# Tuning an antibody Fv against a molybdopterin synthase sulfur carrier

The target is the sulfur carrier subunit of molybdopterin synthase from Actinomycetes, or possibly one domain of it.

Target sequence: MADVLVRYFAAAVDAAGREEERLTASTVGELRDTLLASYPAMAAVLERGSFLVDGVVTRDPARTLGARVDVLPPFSGG

The binder is an antibody Fv with this starting sequence: VH: QVQLVQSGAEVKKPGASVKVSCKAFGYSFKYVLMHWVRQAPGQGLEWVGWIYIDDGETNYAQKFQGRVTMTRDTSISTAYMELSRLRSDDTAVYYCARIDLNYPGMEIWGQGTMVTVSS VL: DIQMTQSPSSVSASVGDRVTIACRASESIYDGLNWYQQRPGKAPQLLIYAADDLQSGVPSRFSGSGSGTDFTLTINSLQPEDFATYYCQQFYSSSQTFGGGTKLEIK

Predicted complex (target, then binder):
């Protein structure tokens, strides 16, 4: 279990109602579950959204988190 | 509109260094992953590395470790890639490519910079 | 590094044809694969993000599929502007790699 700085971008900011927070999570999957439980609007964001972990954009739930993770909006082709 | 404009072509001798610039025009040059990719004449694409503009963190392909340095100057919205101890097989077009964390599907590429290494 | 094997290396096809290009990773990369199009003398352009997400402005005749190690780009009903070189790229690992490319030529 790691204390992780979670930063939100675009639609993810709107869903979380904040730009960042500290949460406890070890993997992308664990964080995803926490965000879905905490923020009802996050489901729409995370359906096609991604996470930036140590310079790697990923949707892989098994990916181990570092000290910071960025929650990215869906691939919204303008 | 967002665009990336790279510095002009360079001709270098083996053993020299080259520094290619990539200037961003648009709203944001902070929450950006800037990739560098090269392409030797008639060859495929090869990833060199990335720099995260916000904090300057970098990651380089193993092949370039110790020879490449990526930096940025946020005051002029410009990223740099410097490659040292040049060899003839470093001859390539070098591209910068940008991923904005607010628009991750809107990947933007620079026009490319030809670097020729010859004796 | 994760190696990306792309096949075929070239294909000759006619306008209106359906073309399939394959890419295989040396280890599982989940959905961490992009497809790029490169026309002669131009920078690459992202077509498909994360195996199957079409980038904005990319015609619906392009589609991607696959996960894990085996991925496919499909172009339905080829148009004249589709004759280019196509690359897959894995971004699953911190050390990214491209496939060798597939040159799509007009028959």
């Amino acid at each position: 279990m790691a204390d992780v700085l979670v930063r939100y971008f675009a639609a993810a900011v709107d869903a979380a109602g904040r730009e960042e927070e500290r949460l406890t999570a070890s993997t992308v999957g664990e964080l995803r579950d926490t965000l879905l439980a905490s923020y009802p609007a996050m489901a729409a964001v995370l359906e096609r959204g991604s996470f930036l972990v140590d310079g790697v954009v990923t949707r892989d739930p098994a990916r181990t988190l570092g000290a910071r993770v960025d929650v990215l909006p869906p691939f919204s082709g303008g | 509109q967002v665009q990336l404009v790279q510095s002009g072509a360079e001709v270098k001798k083996p053993g020299a260094s080259v520094k290619v610039s990539c200037k961003a025009f648009g709203y944001s040059f902070k929450y950006v992953l800037m990739h560098w990719v090269r392409q030797a004449p008639g060859q495929g694409l090869e990833w060199v590395g990335w720099i995260y503009i916000d904090d300057g963190e970098t990651n380089y392909a193993q092949k370039f470790q110790g020879r490449v340095t990526m930096t940025r100057d946020t005051s002029i919205s410009t990223a740099y890639m410097e490659l040292s101890r040049l060899r003839s097989d470093d001859t390539a077009v070098y591209y910068c490519a940008r991923i904005d964390l607010n628009y991750p599907g809107m990947e933007i590429w620079g026009q490319g910079t030809m670097v020729t290494v010859s004796s | 590094d994760i190696q990306m094997t792309q096949s075929p290396s070239s294909v000759s096809a006619s306008v209106g044809d359906r073309v399939t290009i394959a890419c295989r990773a040396s280890e599982s990369i989940y959905d961490g694969l992009n497809w790029y199009q490169q026309r002669p003398g131009k920078a690459p352009q992202l077509l498909i993000y994360a195996a199957d997400d079409l980038q904005s402005g990319v015609p619906s005749r392009f589609s991607g599929s696959g996960s894990g190690t085996d991925f496919t780009l499909t172009i339905n009903s080829l148009q004249p502007e589709d004759f280019a070189t196509y690359y897959c790229q894995q971004f699953y690992s911190s050390s990214q790699t491209f496939g060798g490319g597939t040159k799509l030529e007009i028959k």

The site centres on a hydrophobic strand surface formed by Phe9, Leu52, Val57 and Leu72, which continues into a loop carrying Pro73 and Phe75. Its charged residues include Arg7, Arg48, Arg59, Asp60, Arg68 and Asp70.

Binder residues take the prefix H: for the heavy chain or L: for the light chain, and unprefixed residues belong to the target. Numbering is sequential along each chain and follows no antibody scheme. Each candidate is built on the best design so far, called the reference, and compared with it. All structures and outcomes are model predictions, so experiments might show something different.

## 1. H:L33Y and L:F91L

After H:L33Y and L:F91L, the binder likely binds much more loosely than the starting design, which remains the reference. H:Leu33 rests on Leu52, whereas the larger tyrosine lies against Asp54 and Gly55 and hydrogen-bonds to Arg68. L:Leu91 meets Val56, where the phenylalanine meets Val57. A salt bridge forms between H:Glu57 and Arg68, while the one between L:Asp31 and Arg59 breaks. The new polar contacts seem a poor exchange for the original hydrophobic fit.

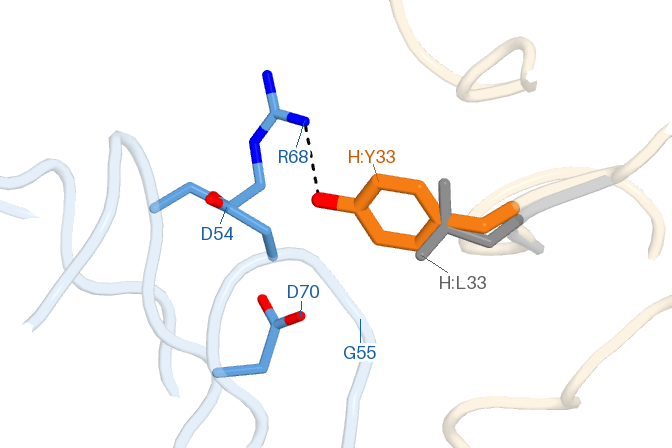
H:L33Y near Asp54, Gly55 and Arg68, with the old binder laid onto the new pose, the old side chain gray, the new one orange and target residues blue. Here and below, any dashes link polar atoms that lie close in one sampled model; the text goes by what most predictions agree on, which may be fewer bonds.

## 2. H:Y52L and H:G105D

The model says H:Y52L with H:G105D leaves the interface about as strong as before, so the reference is unchanged. H:Tyr52 hydrogen-bonds to Arg7, but leucine has no hydroxyl and only grazes Leu52, Gly55 and Arg68. H:Gly105 hardly reaches Phe75, while aspartate settles against Phe75 and Ser76 and hydrogen-bonds to the serine's side chain and backbone. A gain may be cancelling a loss, or both mutations may matter little.

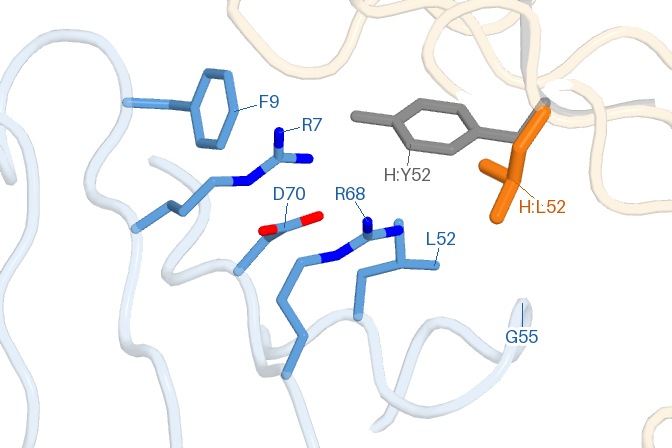
H:Y52L with Arg7, Leu52, Gly55 and Arg68.

## 3. L:Y30A and L:S56G

With L:Y30A and L:S56G introduced, predicted affinity falls, and neither is kept. The L:Tyr30 ring covers Arg59, Asp60 and Pro61, whereas alanine just brushes Asp60. L:Tyr92 also stops leaning on Arg63, although the heavy chain gains some packing. Since L:S56G removes only a faint contact with Gly77, the missing ring is the likelier cause.

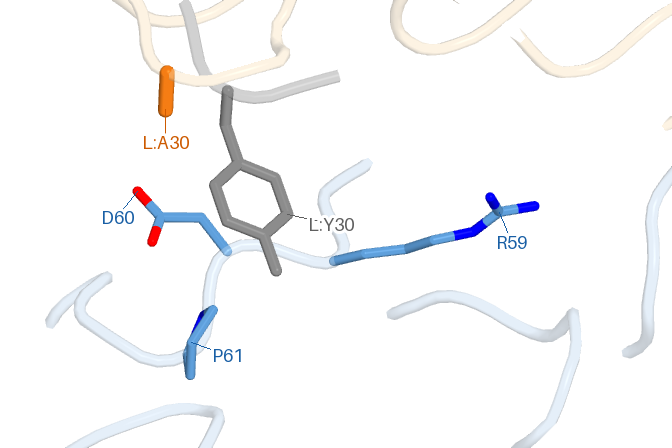
L:Y30A beside Arg59, Asp60 and Pro61.

## 4. H:L101I and H:G105D

After H:L101I and H:G105D, binding is likely far looser, and the reference stands. H:Leu101 spans Phe9, Leu52 and Leu72. Isoleucine, which branches closer to the backbone, misses Phe9. H:Asp105 finds no lasting partner this time. H:Asn102 loses its hydrogen bond to the Ala10 backbone and H:Pro104 leaves Pro73, suggesting that this loop, CDR-H3, sits less well as a whole.

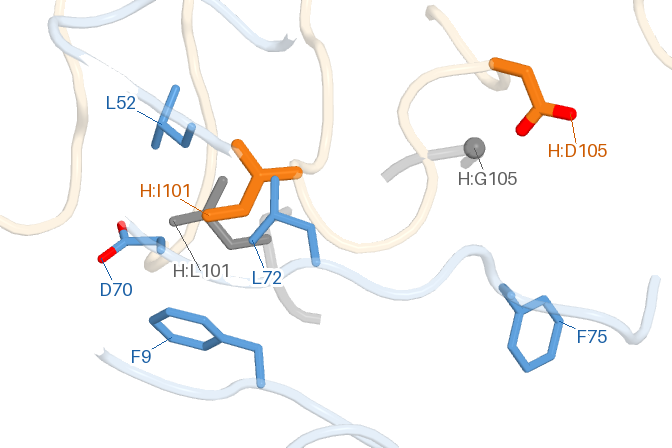
H:L101I and H:G105D with Phe9, Leu52, Leu72 and Phe75.

## 5. H:D54I and L:Y92G

The model says H:D54I with L:Y92G weakens the interface, so the pair is dropped. Uncharged isoleucine cannot keep the salt bridge from H:Asp54 to Arg7. L:Gly92 retains the backbone hydrogen bond to Arg63, but loses the tyrosine's hydrogen bond to Asp60 and its packing against both residues. New links from H:Tyr52 to Asp70 and from H:Glu57 to Arg68 apparently fail to compensate.

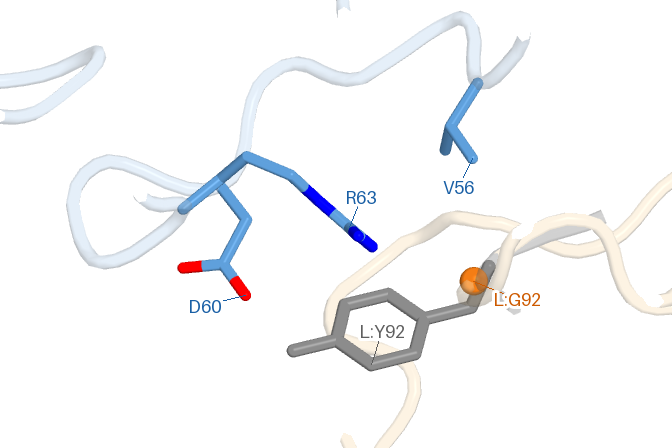
L:Y92G near Val56, Asp60 and Arg63.

## 6. H:Y52F and L:Y92F

With H:Y52F and L:Y92F introduced, computed affinity falls sharply, and the reference stays. Each mutation removes only a hydroxyl. In the reference, H:Tyr52 hydrogen-bonds to Arg7 and L:Tyr92 to Asp60. The model cannot place this candidate reliably, so its contacts offer no explanation. Candidate 2 does without the H:Tyr52 hydroxyl, which points tentatively toward L:Tyr92.

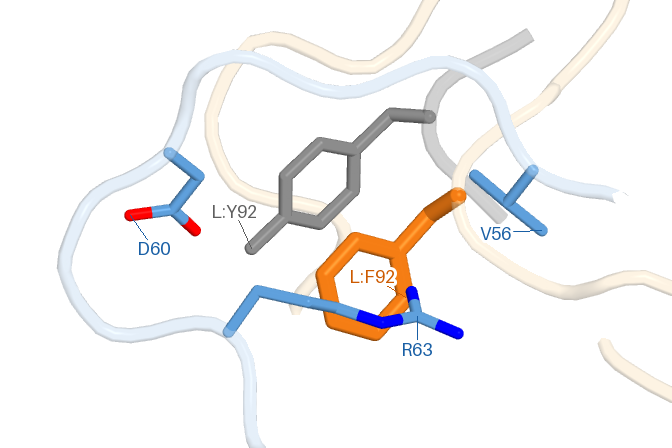
L:Y92F with Val56, Asp60 and Arg63.

## 7. L:Y30D and L:F91I

After L:Y30D and L:F91I, the binder likely holds the target much more loosely, and both are discarded. Aspartate replaces the ring over Arg59, Asp60 and Pro61 with a negative charge close to Asp60, which probably repels it. L:Ile91 only skims Val56 and Val57, giving up the phenylalanine's packing against Val57. H:Glu57 again pairs with Arg68 without rescuing the candidate.

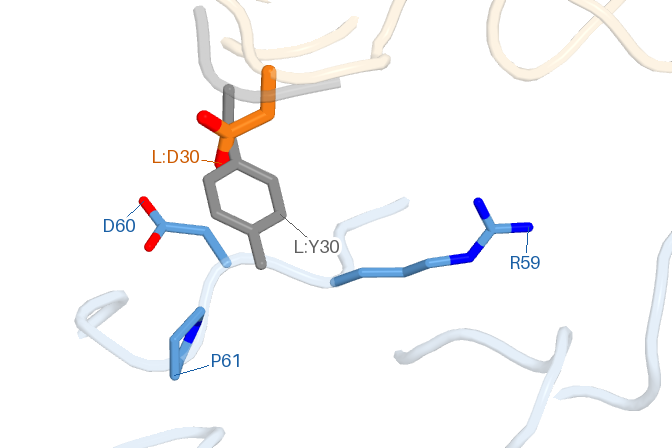
L:Y30D beside Arg59, Asp60 and Pro61.

## 8. H:P104I and L:Y30D

The model says H:P104I with L:Y30D greatly weakens the interface, leaving the reference in place. H:Pro104 nestles against Pro73 and Phe75, whereas isoleucine contacts Leu72. L:Asp30 makes no stable contact, and L:Tyr92 loses its packing against Arg63. Proline restricts the backbone and may help shape CDR-H3, but losing the L:Tyr30 ring could also explain the drop.

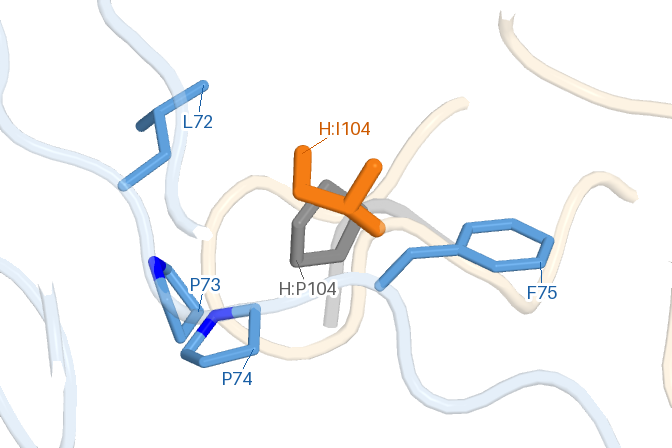
H:P104I with Leu72, Pro73, Pro74 and Phe75.

## 9. H:L101F and L:Y30F

With H:L101F and L:Y30F introduced, predicted affinity rises, and this candidate becomes the reference. H:Phe101 keeps the leucine's contacts with Phe9, Leu52 and Leu72 and also reaches Asp70. Additional packing appears between H:Leu33 and Gly55, H:Trp50 and Asp54, and H:Tyr52 and Leu52.

L:Phe30 covers Arg59, Asp60 and Pro61 just as tyrosine does, so the hydroxyl looks dispensable there. Fuller coverage of the hydrophobic centre by the broad H:Phe101 ring is a plausible source of the gain, though neither mutation is tested alone.

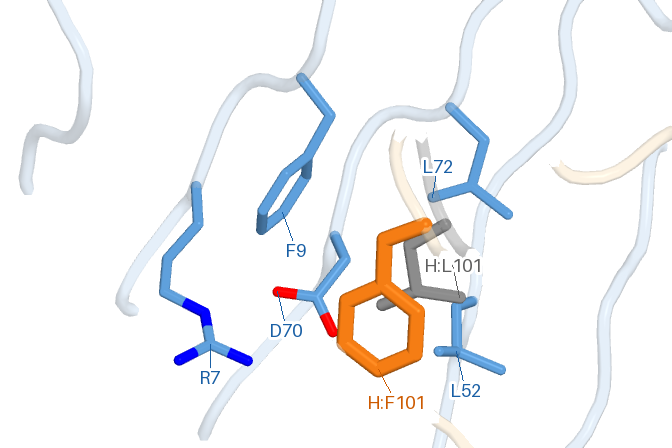
H:L101F among Phe9, Leu52, Asp70 and Leu72.

## 10. H:Y52L and H:P104G

After H:Y52L and H:P104G, the binder likely binds far more loosely than the new reference, which is retained. There, H:Tyr52 lies against Leu52, Gly55 and Arg68 and hydrogen-bonds to the Gly55 backbone. Leucine keeps only Leu52. Glycine gives up the proline's contacts with Leu72, Pro73 and Phe75 and probably makes the loop more flexible. The binder shifts on the target, and fresh contacts from H:Asn102 and H:Tyr103 seem insufficient to offset these losses.

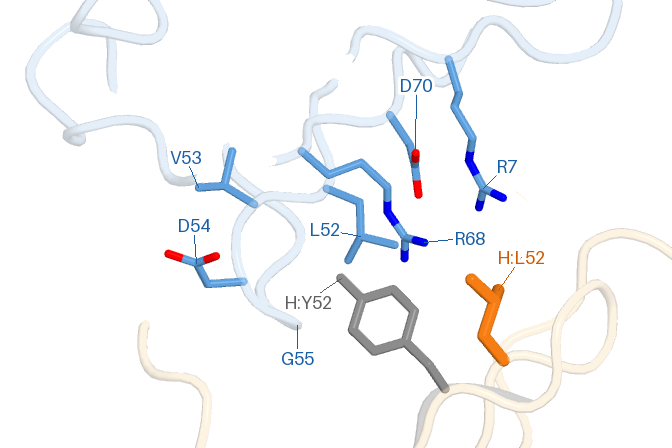
H:Y52L near Leu52, Gly55, Arg68 and Asp70.

## 11. L:L54Y and L:Q96S

The model says L:L54Y with L:Q96S strengthens the interface, so both join H:L101F and L:Y30F in the reference. L:Tyr54 grazes Phe75, where leucine grazes Ser76, and L:Ser96 loses the glutamine's marginal contact with Gly55. Elsewhere, H:Tyr103 comes to rest on Gly78. These small peripheral changes do not clearly explain the improvement.

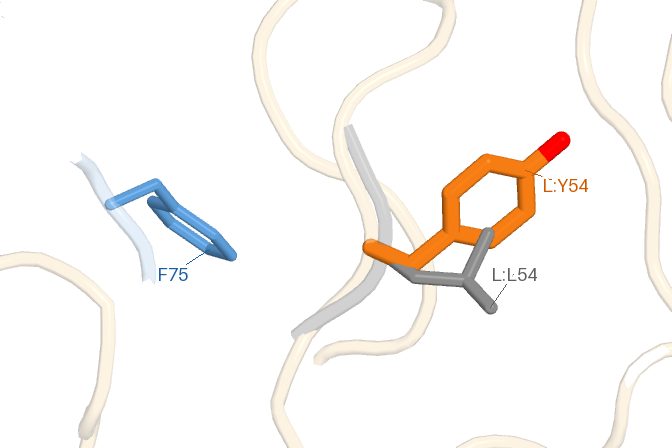
L:L54Y beside Phe75.

## 12. H:N102F and H:P104I

With H:N102F and H:P104I introduced, modelled affinity drops steeply, and neither is carried forward. H:Phe102 still meets Phe9, but its side chain cannot reproduce the asparagine's hydrogen bond to the Ala10 backbone. H:Ile104 leaves Leu72 and Pro73 and scarcely reaches Phe75. The binder moves, and H:Tyr52 trades its hydrogen bond to Gly55 for one to Asp70. Hydrophobic bulk appears to be no substitute for a precisely seated loop.

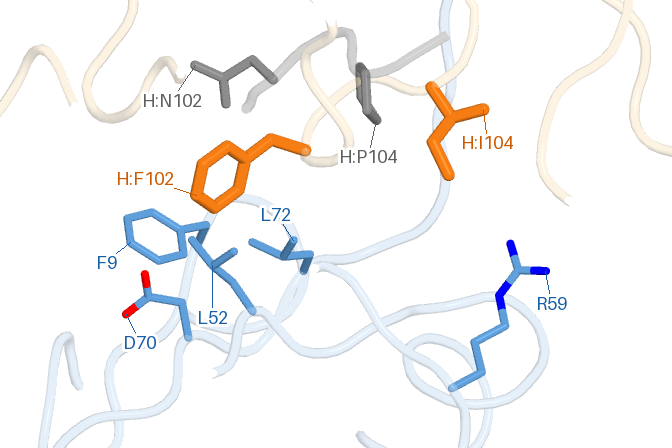
H:N102F and H:P104I with Phe9, Leu52 and Leu72, the old binder overlaid on the new pose.

## 13. H:Y52L and L:F30S

After H:Y52L and L:F30S, binding is likely much looser, so the reference holds. H:Leu52 loses the hydrogen bond to Gly55 and makes only glancing contacts. L:Ser30 merely brushes Asp60, where phenylalanine covers Arg59 through Pro61. L:Tyr92 also lets go of Asp60, and the salt bridge from L:Asp53 to Arg48 breaks, suggesting that the two rings together help position other residues.

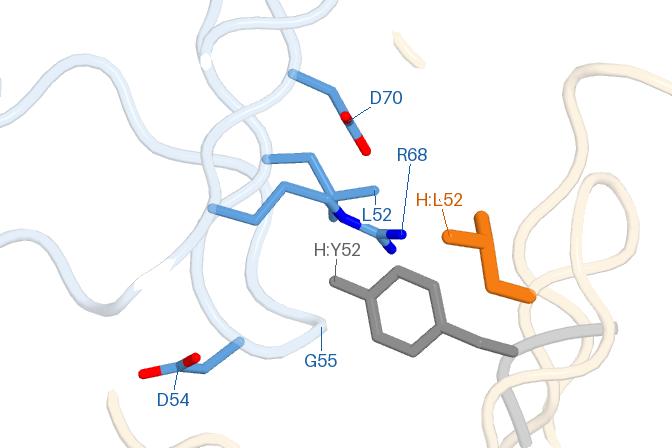
H:Y52L with Leu52, Gly55, Arg68 and Asp70.

## 14. H:N102L and L:S94Y

The model says H:N102L with L:S94Y severely weakens the interface, and the candidate is set aside. Leucine is close to asparagine in size but lacks the amide that bonds to the Ala10 backbone. Tyrosine adds bulk where L:Ser94 lightly touches Val56. Either a lost hydrogen bond or crowding could be responsible, but the predicted complex is too uncertain to tell.

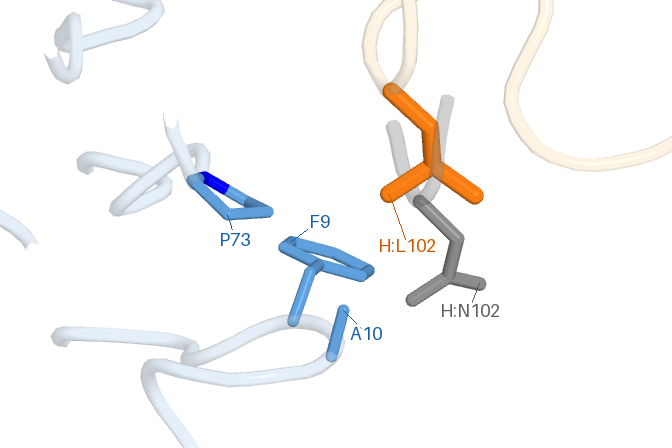
H:N102L with Phe9, Ala10 and Pro73.

## 15. H:Y103K and L:Y49H

With H:Y103K and L:Y49H introduced, predicted affinity holds roughly steady, and the reference is unchanged. Lysine gives up the H:Tyr103 contact with Gly78. The smaller ring of L:His49 keeps Phe75 but loses Val57, while L:Tyr92 regains packing against Arg63. The lost contacts seem either minor or balanced by that gain.

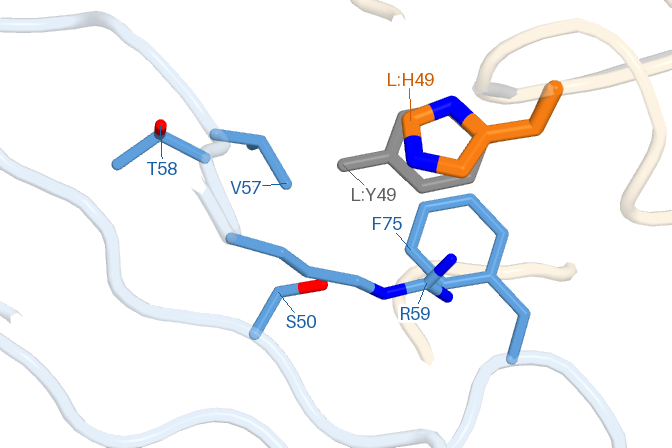
L:Y49H near Ser50, Val57 and Phe75.

## 16. H:D55Q and H:F101V

After H:D55Q and H:F101V, the binder likely binds much less tightly, and both are dropped. Neutral glutamine reduces the salt bridge between H:Asp55 and Arg68 to a faint touch. Valine still reaches Phe9 and Leu72 but misses Leu52 and Asp70. H:Tyr52 leaves Gly55 to hydrogen-bond with Arg7 and Asp70. The lost charge pair and the thinner coverage of the centre may both contribute.

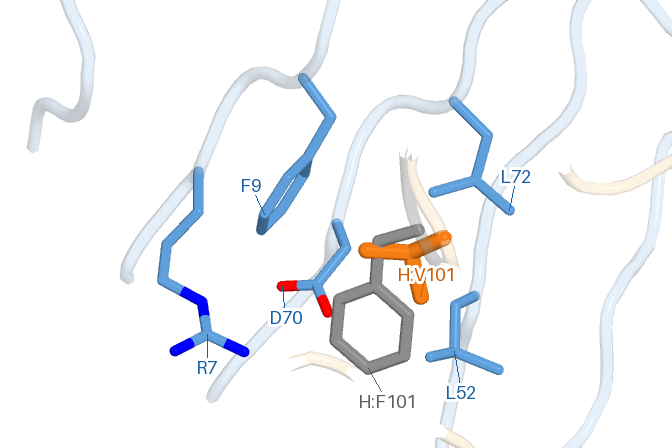
H:F101V among Phe9, Leu52, Asp70 and Leu72.

## 17. H:F101Y and L:F30R

The model says H:F101Y with L:F30R weakens the interface greatly, so the reference stays. The binder repositions, with H:Tyr101 leaving Phe9, Leu52 and Asp70 to lie against Val57 and Leu72, its backbone hydrogen-bonded to Ser50. Burying a hydroxyl in the original hydrophobic spot may be costly. L:Arg30 forms a salt bridge with Asp60 but gives up the ring's broad packing, so a new charge pair need not signal a stronger predicted interface.

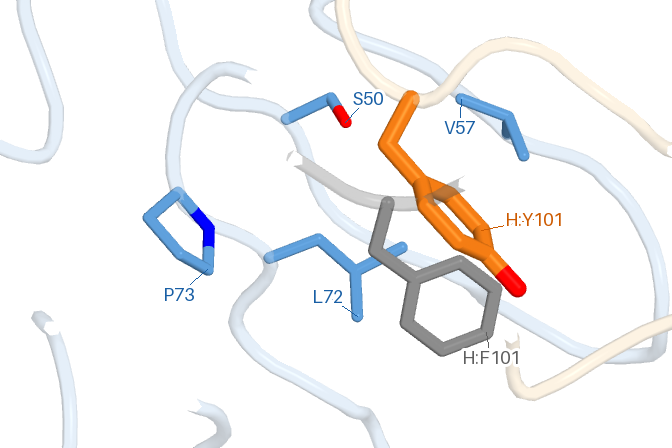
H:F101Y with Ser50, Val57 and Leu72, the old binder overlaid on the new pose.

## 18. H:F101L and L:F30S

With H:F101L and L:F30S introduced, expected affinity falls sharply, and neither is kept. H:Leu101 touches the same residues as phenylalanine, although H:Tyr52 leaves Leu52 and Gly55 and returns to Arg7. L:Ser30 again retains only a trace of contact with Asp60. The missing light-chain ring is the clearest direct loss, and the rearrangement of H:Tyr52 may add to it.

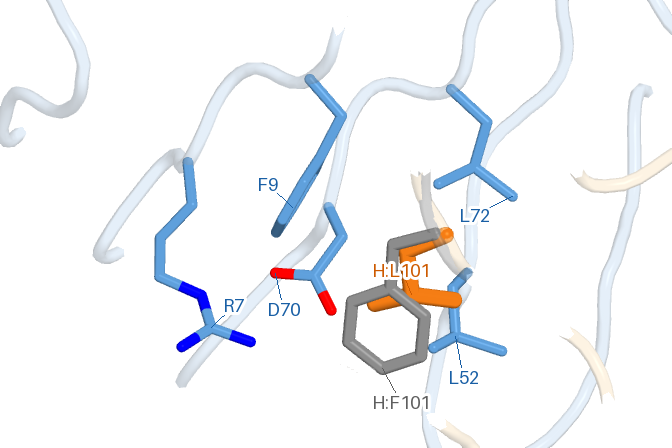
H:F101L among Arg7, Phe9, Leu52, Asp70 and Leu72.

## The final design

The best design is candidate 11, carrying H:L101F, L:Y30F, L:L54Y and L:Q96S. It is predicted to bind far better than the starting design, and its interface is modelled with confidence.

Final sequence: VH: QVQLVQSGAEVKKPGASVKVSCKAFGYSFKYVLMHWVRQAPGQGLEWVGWIYIDDGETNYAQKFQGRVTMTRDTSISTAYMELSRLRSDDTAVYYCARIDFNYPGMEIWGQGTMVTVSS VL: DIQMTQSPSSVSASVGDRVTIACRASESIFDGLNWYQQRPGKAPQLLIYAADDYQSGVPSRFSGSGSGTDFTLTINSLQPEDFATYYCQQFYSSSSTFGGGTKLEIK

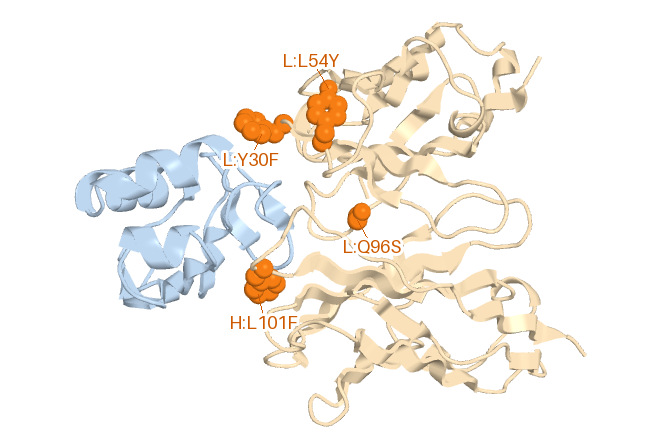
The whole final complex, with the target pale blue, the binder pale orange and the side chains that differ from the start as orange spheres.

## What this target wants from a binder

The predictions favor a large nonpolar side chain over Phe9, Leu52 and Leu72, with H:Phe101 faring best. They also favor a ring across Arg59, Asp60 and Pro61, supplied by L:Phe30 or L:Tyr30. H:Asn102 offers an amide to the Ala10 backbone, and H:Pro104 fits compactly against Leu72 and Pro73. H:Tyr52 and L:Tyr92 combine packing with hydrogen bonds, although leucine is tolerated in place of H:Tyr52 in one pairing. The acidic H:Asp54, H:Asp55 and L:Asp53 meet the target's arginines.

The predictions disfavor isoleucine, valine or tyrosine in place of H:Phe101, and small or charged residues in place of L:Phe30. Candidates that replace H:Asn102 or H:Pro104, shrink L:Phe91 or L:Tyr92, or neutralize H:Asp54 or H:Asp55 also fare worse. There appears to be more freedom at H:Tyr103, L:Tyr49, L:Tyr54 and L:Ser96. Because every mutation arrives with a partner, these preferences are inferences, firmest where different pairings agree.